# Mutations in a minibinder against a PucR helix-turn-helix protein

The target was a PucR C-terminal helix-turn-helix domain-containing protein from Mycobacteriaceae.

Target sequence: MALEAPEQRDSNVRVFDDSMLGIAAVSAPEVTRKLSEITLGPFNALPSDERLILSETFAVWLDHNGSISEAAAALFCHPNTVRNRLRRIEEHTGRSLTAPRELAELCLAFEIAKRTAS

Starting binder sequence: GAAEKEKIARKLRREIRKITKLLRKIKNSPELKELFEKAKKINQDADAVIDAYDIAVDNPGNPDIPSPTVEQLREALEIAKTMVPEMTAAIAAV

This is the structural model for those sequences.
């Protein structure tokens, strides 16, 4: 295992609580990038603006503990819109949001994609 | 054709995101309550059109999943594009 833990990043203690996935992404970037690409799969073939609206919907849904109605309120859209977008994420990634391990993989993959797309 | 619909859809998704951000800015402004409700309805209608389009693209050839027409997409886009400067001007005036 590489010991390239960033010496210049010892000031990132505060980041731990809201970026555990970010810490993983920077610790093994080639592996985590590949895992994200495998996990998202055909989702990455969607147009960039479409990927953005789906990933934003997913992030808001997570922020509201998986509540469709609260995510819809935060996005100012109908709950069916949120439902449809989450279903499309499942269809394009082949992963289920009700399967805990698959949900965990999606959470990591989207976080890695967000951090590497900058 | 299909390329034209996709071009309009990309523009409409961008306008939806702009309106969403502006709605977030005014959601607690009693002075702008009527504008908030108008813009929210417009945003919800635009989201419904984009969802119908995206779902139809995912299910080509399925007669139970009709795609919006070019006209429906253009109308949604025009309404959304008009809403953004109206909201921006109203926020600046408050």
């Amino acid at each position: 295992m590489a010991l390239e833990a960033p010496e210049q990043r010892d000031s990132n203690v505060r980041v731990f609580d809201d970026s555990m996935l970010g810490i993983a992404a920077v610790s093994a970037p080639e592996v985590t990038r590949k895992l994200s690409e495998i996990t998202l799969g055909p989702f990455n073939a969607l147009p960039s603006d479409e990927r953005l609206i789906l990933s934003e919907t997913f992030a808001v849904w997570l922020d509201h503990n998986g509540s469709i109605s609260e995510a819809a309120a935060a996005l100012f859209c109908h709950p069916n819109t949120v439902r449809n977008r989450l279903r499309r994420i499942e269809e394009h990634t082949g992963r289920s949001l009700t399967a805990p391990r698959e949900l965990a993989e999606l959470c990591l993959a989207f976080e890695i994609a967000k951090r590497t797309a900058s | 054709g299909a390329a034209e619909k996709e071009k309009i859809a990309r523009k409409l998704r961008r306008e939806i995101r702009k309106i969403t951000k502006l709605l977030r800015k005014i959601k607690n402004s009693p002075e702008l309550k009527e504008l908030f409700e108008k813009a929210k309805k417009i945003n919800q209608d635009a989201d419904a059109v984009i969802d119908a389009y995206d779902i139809a693209v995912d299910n080509p050839g399925n007669p139970d999943i009709p795609s919006p027409t070019v006209e429906q997409l253009r109308e949604a886009l025009e309404i959304a594009k008009t809403m953004v400067p109206e909201m921006t001007a109203a926020i600046a005036a408050v």

All structures and binding outcomes described here were computed, and none was measured.

1. Arg17Glu reversed a charge in the binder's first helix, where the arginine lay against target Leu52. The result was a large predicted loss, and the starting design remained the incumbent. The mutant could not be placed reliably on the target, so its contacts offered no explanation.

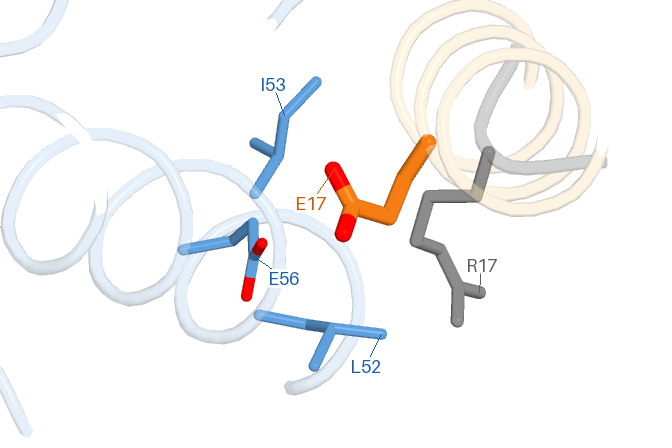
Arg17Glu near target Leu52, Ile53 and Glu56, with the old side chain in gray, the new one in orange and target residues in blue. Throughout, dashed lines are the polar contacts of just the one model drawn; the discussion ignores those that don't recur across predictions.

2. Asp58Tyr replaced a second-helix aspartate that formed a salt bridge with target Arg88, hydrogen-bonded to His92 and sat near the like-charged Glu91. A large predicted loss followed. The tyrosine rested on target Glu91 and His92 but made neither polar bond, and the binder's arginine contacts with target Asp49 shifted. Aromatic packing apparently could not replace the carboxylate's interactions.

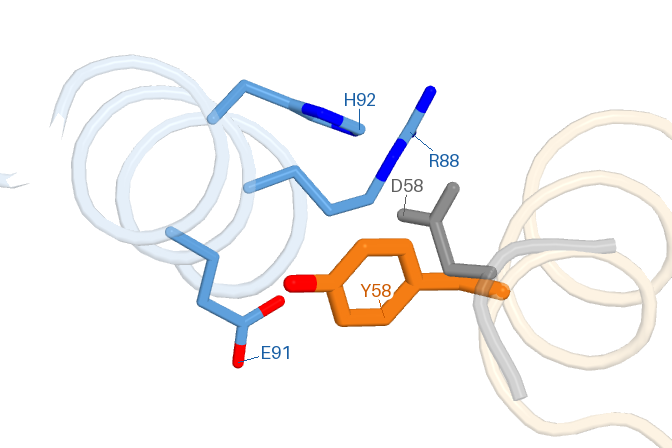
Asp58Tyr with target Arg88, Glu91 and His92.

3. Glu75Thr altered a third-helix residue that had no stable contact with the target. Predicted binding was essentially unchanged, and the mutation was not kept. The threonine also stayed clear of the target, which probably explained the tolerance.

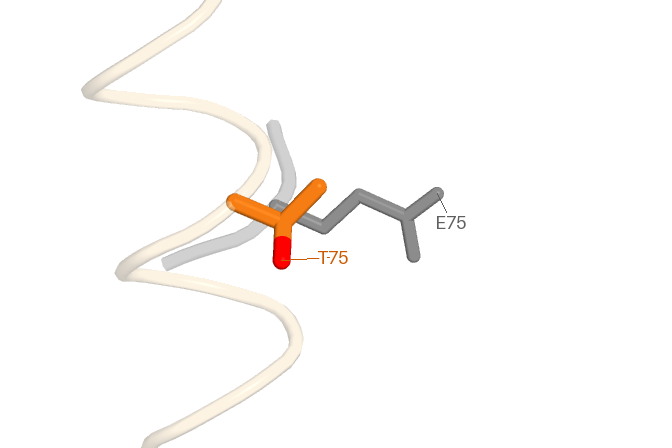
Glu75Thr, with no target residue near enough to be drawn.

4. Glu6Ile + Asp58Gln changed a first-helix glutamate that grazed target Pro47 and the aspartate that bonded to target Arg88 and His92. The pair produced a predicted loss. Ile6 made no lasting contact, while Gln58 lay against target Arg88 and hydrogen-bonded to Glu91. Both replacements of Asp58 had given up the same salt bridge and hydrogen bond, making this the likelier cause, although Glu6Ile was not tested alone.

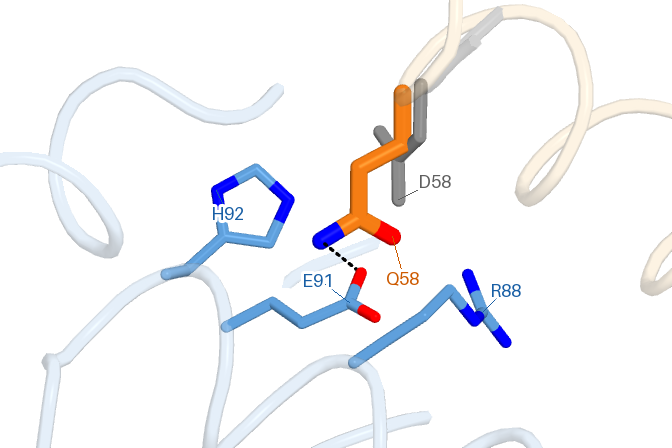
Asp58Gln with target Arg88, Glu91 and His92.

5. Asp54Ser removed a second-helix charge that paired with target Arg88 but also lay close to target Glu50. This gave a predicted gain, and the mutant became the incumbent. Ser54 still touched Arg88 and now hydrogen-bonded to Glu50. Relief of the repulsion between two carboxylates plausibly outweighed the missing salt bridge.

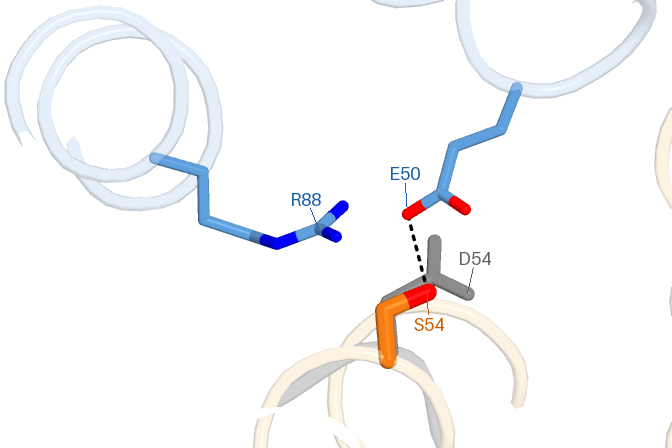
Asp54Ser with target Glu50 and Arg88.

6. Ala9Ile + Asp51Ser replaced a first-helix alanine that brushed target Asp49 and a second-helix aspartate salt-bridged to target Arg85. The outcome was a predicted loss. Ile9 found no steady partner, and Ser51 only just reached target Asn84. Binder Ser54, Ile55 and Asp58 also lost their respective contacts with target Glu50, Asn84 and His92. The second helix may have been less well seated, though neither mutation could be singled out.

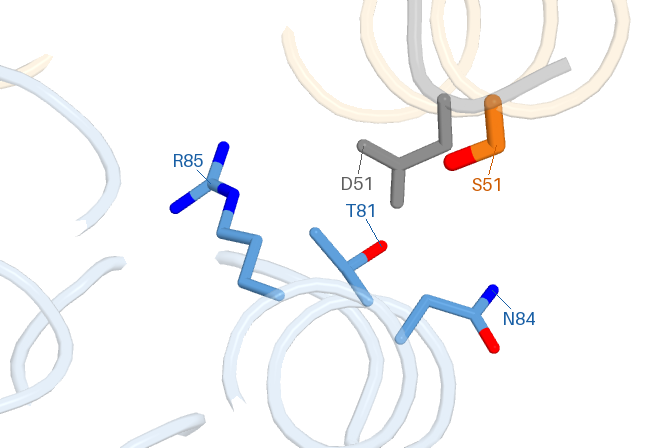
Asp51Ser with target Thr81, Asn84 and Arg85.

7. Glu6Val + Lys27Gln changed two first-helix residues, one skimming target Pro47 and the other resting on target Phe76. The prediction stayed about level, and the incumbent was retained. Val6 made no stable contact, while Gln27 preserved the contact with Phe76, suggesting that it needed no positive charge. The hydrogen bond from binder Ser54 to target Glu50 disappeared without evident cost.

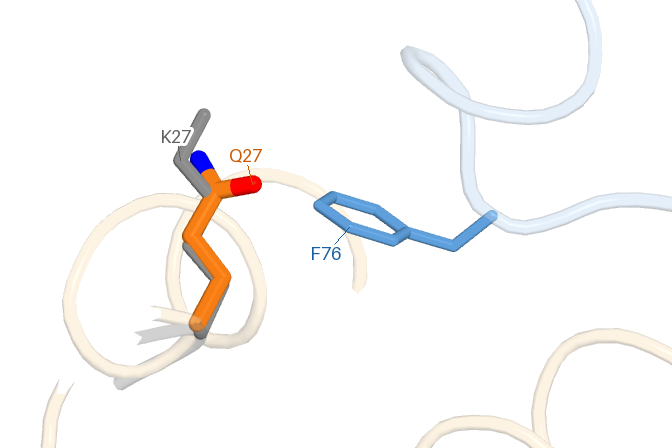
Lys27Gln beside target Phe76.

8. Lys40Gln + Ile55Phe altered the second helix, where the lysine lightly touched target Phe76 and the isoleucine leaned on target Asn84. No appreciable change was predicted, and neither mutation was kept. Gln40 settled against Phe76, whereas Phe55 only grazed target Arg88. Binder Arg24, Asp51 and Ser54 lost polar bonds to target Glu56, Arg85 and Glu50, respectively, so opposing effects may have cancelled.

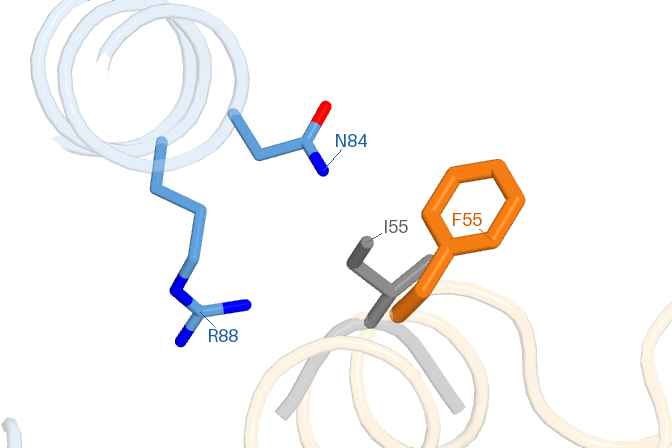
Ile55Phe with target Asn84 and Arg88.

9. Glu6Val + Phe36Leu changed the glutamate bordering target Pro47 and a second-helix aromatic residue in contact with target Phe76. The mutant roughly matched the incumbent in predicted binding and was set aside. Val6 again had no steady partner, Leu36 scarcely reached Phe76, and binder Ser54 lost its hydrogen bond. Binder Lys40 made fuller contact with Phe76, perhaps compensating for the smaller leucine.

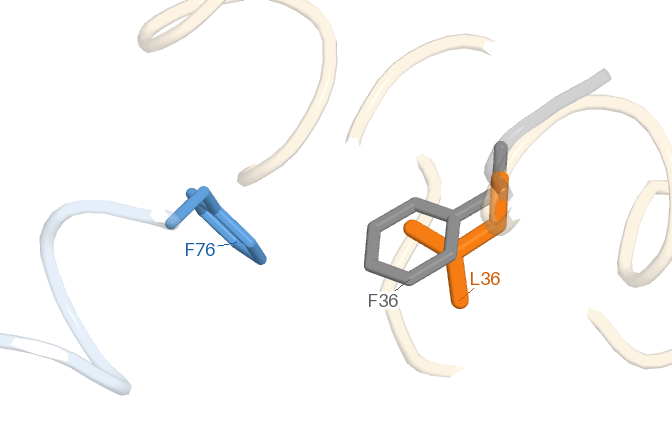
Phe36Leu beside target Phe76.

10. Lys27Gln + Ile79Ala replaced the lysine on target Phe76 and a third-helix isoleucine with no regular target contact. A predicted gain made this mutant the incumbent. Gln27 still lay against Phe76, and Ala79 remained off the interface, so the contacts did not explain the result. Lys27Gln had brought no gain alongside Glu6Val, which hinted at a role for Ile79Ala without isolating it.

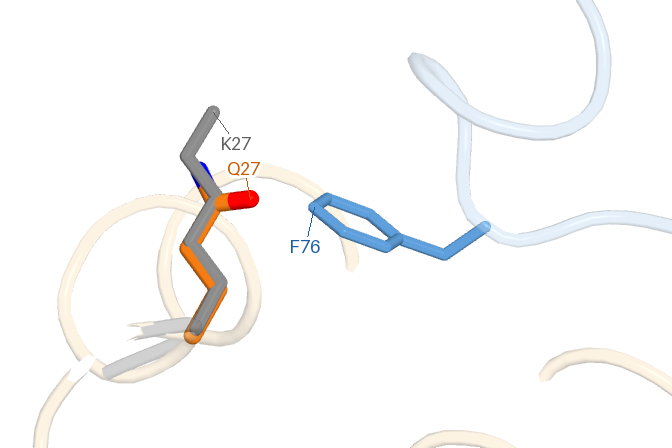
Lys27Gln and the ring of target Phe76.

11. Arg10Val shortened a first-helix side chain that lay against target Asp49. The effect on predicted binding was negligible, and the arginine stayed. Valine maintained the contact, implying that this position did not depend on a positive charge.

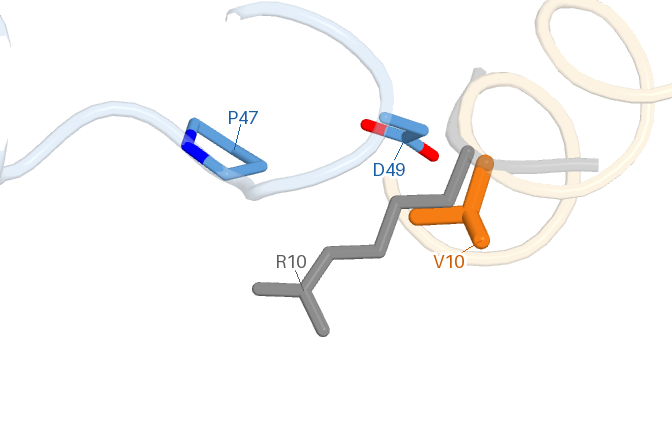
Arg10Val with target Pro47 and Asp49.

12. Arg17Lys exchanged one basic residue for another at a position that, in this incumbent, touched target Leu52 and Ile53 and formed a salt bridge with Glu56. The exchange brought a predicted loss. Lysine kept the salt bridge but lost both hydrophobic neighbours. Charge alone therefore seemed insufficient, and arginine's longer reach and flat guanidinium group probably suited this surface better.

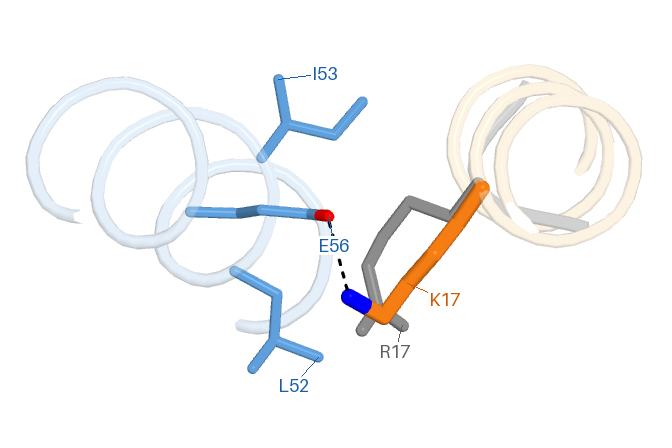
Arg17Lys with target Leu52, Ile53 and Glu56.

13. Asp47Tyr replaced a second-helix aspartate that contacted target Thr81 and paired with the charge of Arg85. The mutant showed a predicted loss. Tyrosine spread across target Cys77, Thr81 and Arg85 without forming a polar bond. A bulky ring appeared to be a poor substitute for a compact group able to bond to that arginine.

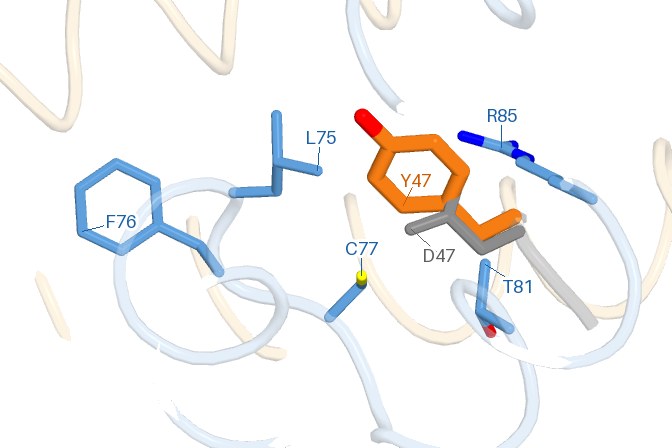
Asp47Tyr with target Leu75, Phe76, Cys77, Thr81 and Arg85.

14. Arg17Asp + Arg24Glu made two first-helix arginines acidic; the former had engaged target Leu52, Ile53 and Glu56, and the latter target Phe76. The predicted loss was large. Glu24 still touched Phe76, and binder Arg10 gained a salt bridge with target Asp49, but Asp17 lost its packing and faced the like charge of Glu56. Those changes at position 17 probably contributed, while the share due to Arg24Glu remained unknown.

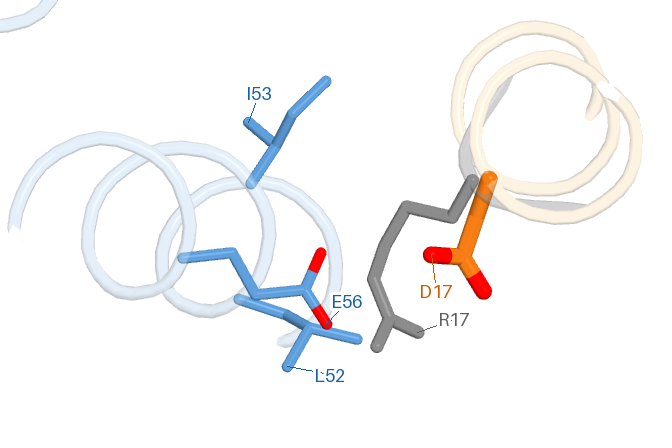
Arg17Asp with target Leu52, Ile53 and Glu56.

15. Asp51Asn neutralized an aspartate salt-bridged to target Arg85. Neither a gain nor a loss was predicted, and the incumbent stood. Asn51 lay against target Asn84, binder Thr20 met target Leu75, and binder Ser54 traded its bond to target Glu50 for a backbone hydrogen bond with Arg88. Binder Arg13 and Ile55 lost some packing. The salt bridge thus appeared replaceable, at least with a polar side chain of similar size.

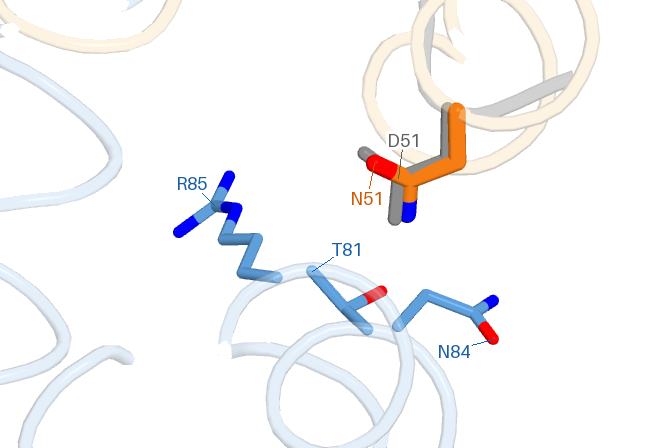
Asp51Asn with target Thr81, Asn84 and Arg85.

16. Arg17Glu + Gln27Arg removed the arginine at target Leu52, Ile53 and Glu56 and introduced one where glutamine touched target Phe76. Together they gave a predicted loss. Arg27 kept the Phe76 contact, but Glu17 sat near the negative Glu56, and binder Arg13 came away from Ile53. An arginine farther along the helix evidently did not make up for the one removed.

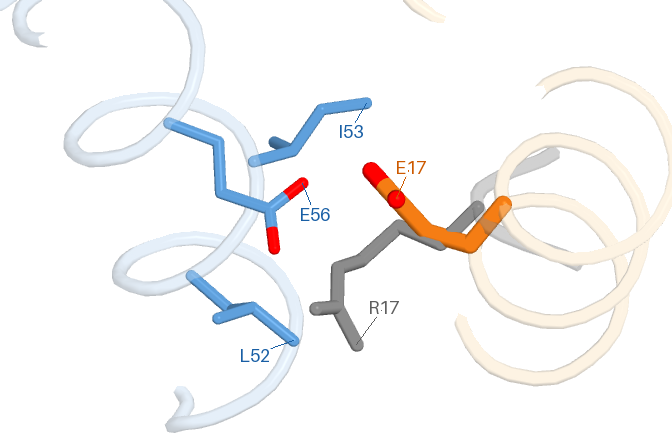
Arg17Glu with target Leu52, Ile53 and Glu56.

17. Arg13Tyr + Arg17Glu replaced arginines on adjacent helical turns. Arg13 had touched target Ile53 and formed salt bridges with Asp49 and Glu50, while Arg17 had engaged target Leu52, Ile53 and Glu56. A predicted loss resulted. Tyr13 retained the packing and hydrogen-bonded to Glu50, Glu17 only brushed Leu52 and Ile53, and binder Arg14 took over from Arg10 at Asp49. The missing salt bridges and weaker packing at position 17 were likely causes, but the effect of Arg13Tyr itself was unresolved.

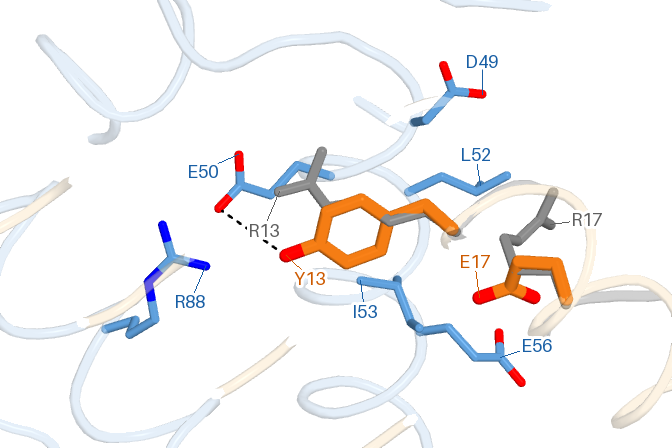
Arg13Tyr + Arg17Glu with target Asp49, Glu50, Leu52, Ile53, Glu56 and Arg88.

18. Thr20Ile + Asp47Asn changed a first-helix threonine in marginal contact with target Leu75 and Phe76, and the aspartate that touched target Thr81 and paired with Arg85. The combination yielded a predicted gain and became the incumbent. Ile20 sat against Phe76, and Asn47 hydrogen-bonded to Arg85. Elsewhere in the binder, Asn43 hydrogen-bonded to the Phe76 backbone, Asp51 made fuller contact with Arg85, and Arg17 lost its salt bridge to target Glu56. Better hydrophobic cover of Phe76 with a retained polar link to Arg85 could explain the gain, but neither mutation was tested alone.

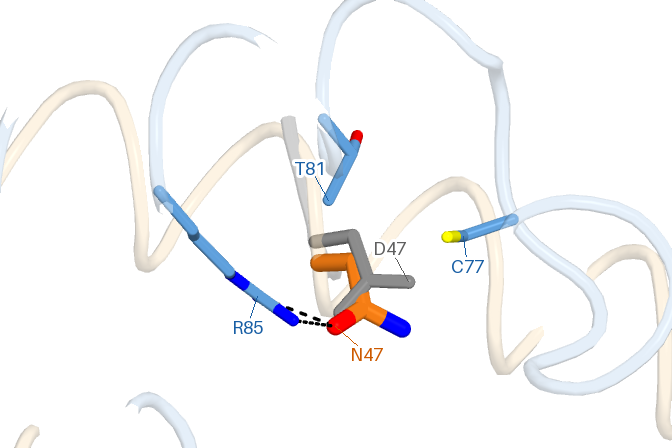
Asp47Asn with target Cys77, Thr81 and Arg85.

The best design overall carried Thr20Ile + Lys27Gln + Asp47Asn + Asp54Ser + Ile79Ala. It showed a large predicted gain over the starting design, and its interface was modelled with confidence.

Final binder sequence: GAAEKEKIARKLRREIRKIIKLLRKIQNSPELKELFEKAKKINQDANAVIDAYSIAVDNPGNPDIPSPTVEQLREALEAAKTMVPEMTAAIAAV

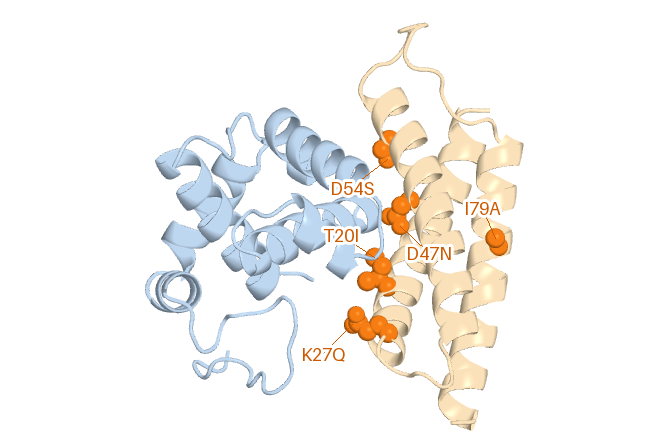
The final complex, with the target in pale blue, the binder in pale orange and side chains that differ from the start as orange spheres.

The predictions favored a binder that met three regions of the target. The first, where acidic Asp49, Glu50 and Glu56 flanked Leu52 and Ile53, was served by arginines at binder positions 13, 14, 17 and 24. The evidence was strongest for Arg17, since every mutant with lysine or an acid there fared worse. The second, target Phe76, was surrounded by binder Ile20, Leu23, Arg24, Gln27 and Phe36, with Asn43 bonding to its backbone. Hydrophobic side chains and long polar ones both appeared to suit this ring.

At the third region, around target Arg85, Arg88 and His92, the predictions favored compact polar residues on the binder's second helix: Asn47 (together with Ile20), aspartate or asparagine at 51, Ser54 and Asp58, with Ile55 resting on target Asn84. They argued against acids at binder positions 17 and 54, close to the target's own carboxylates, and against trading the polar bonds at 47 or 58 for aromatic bulk.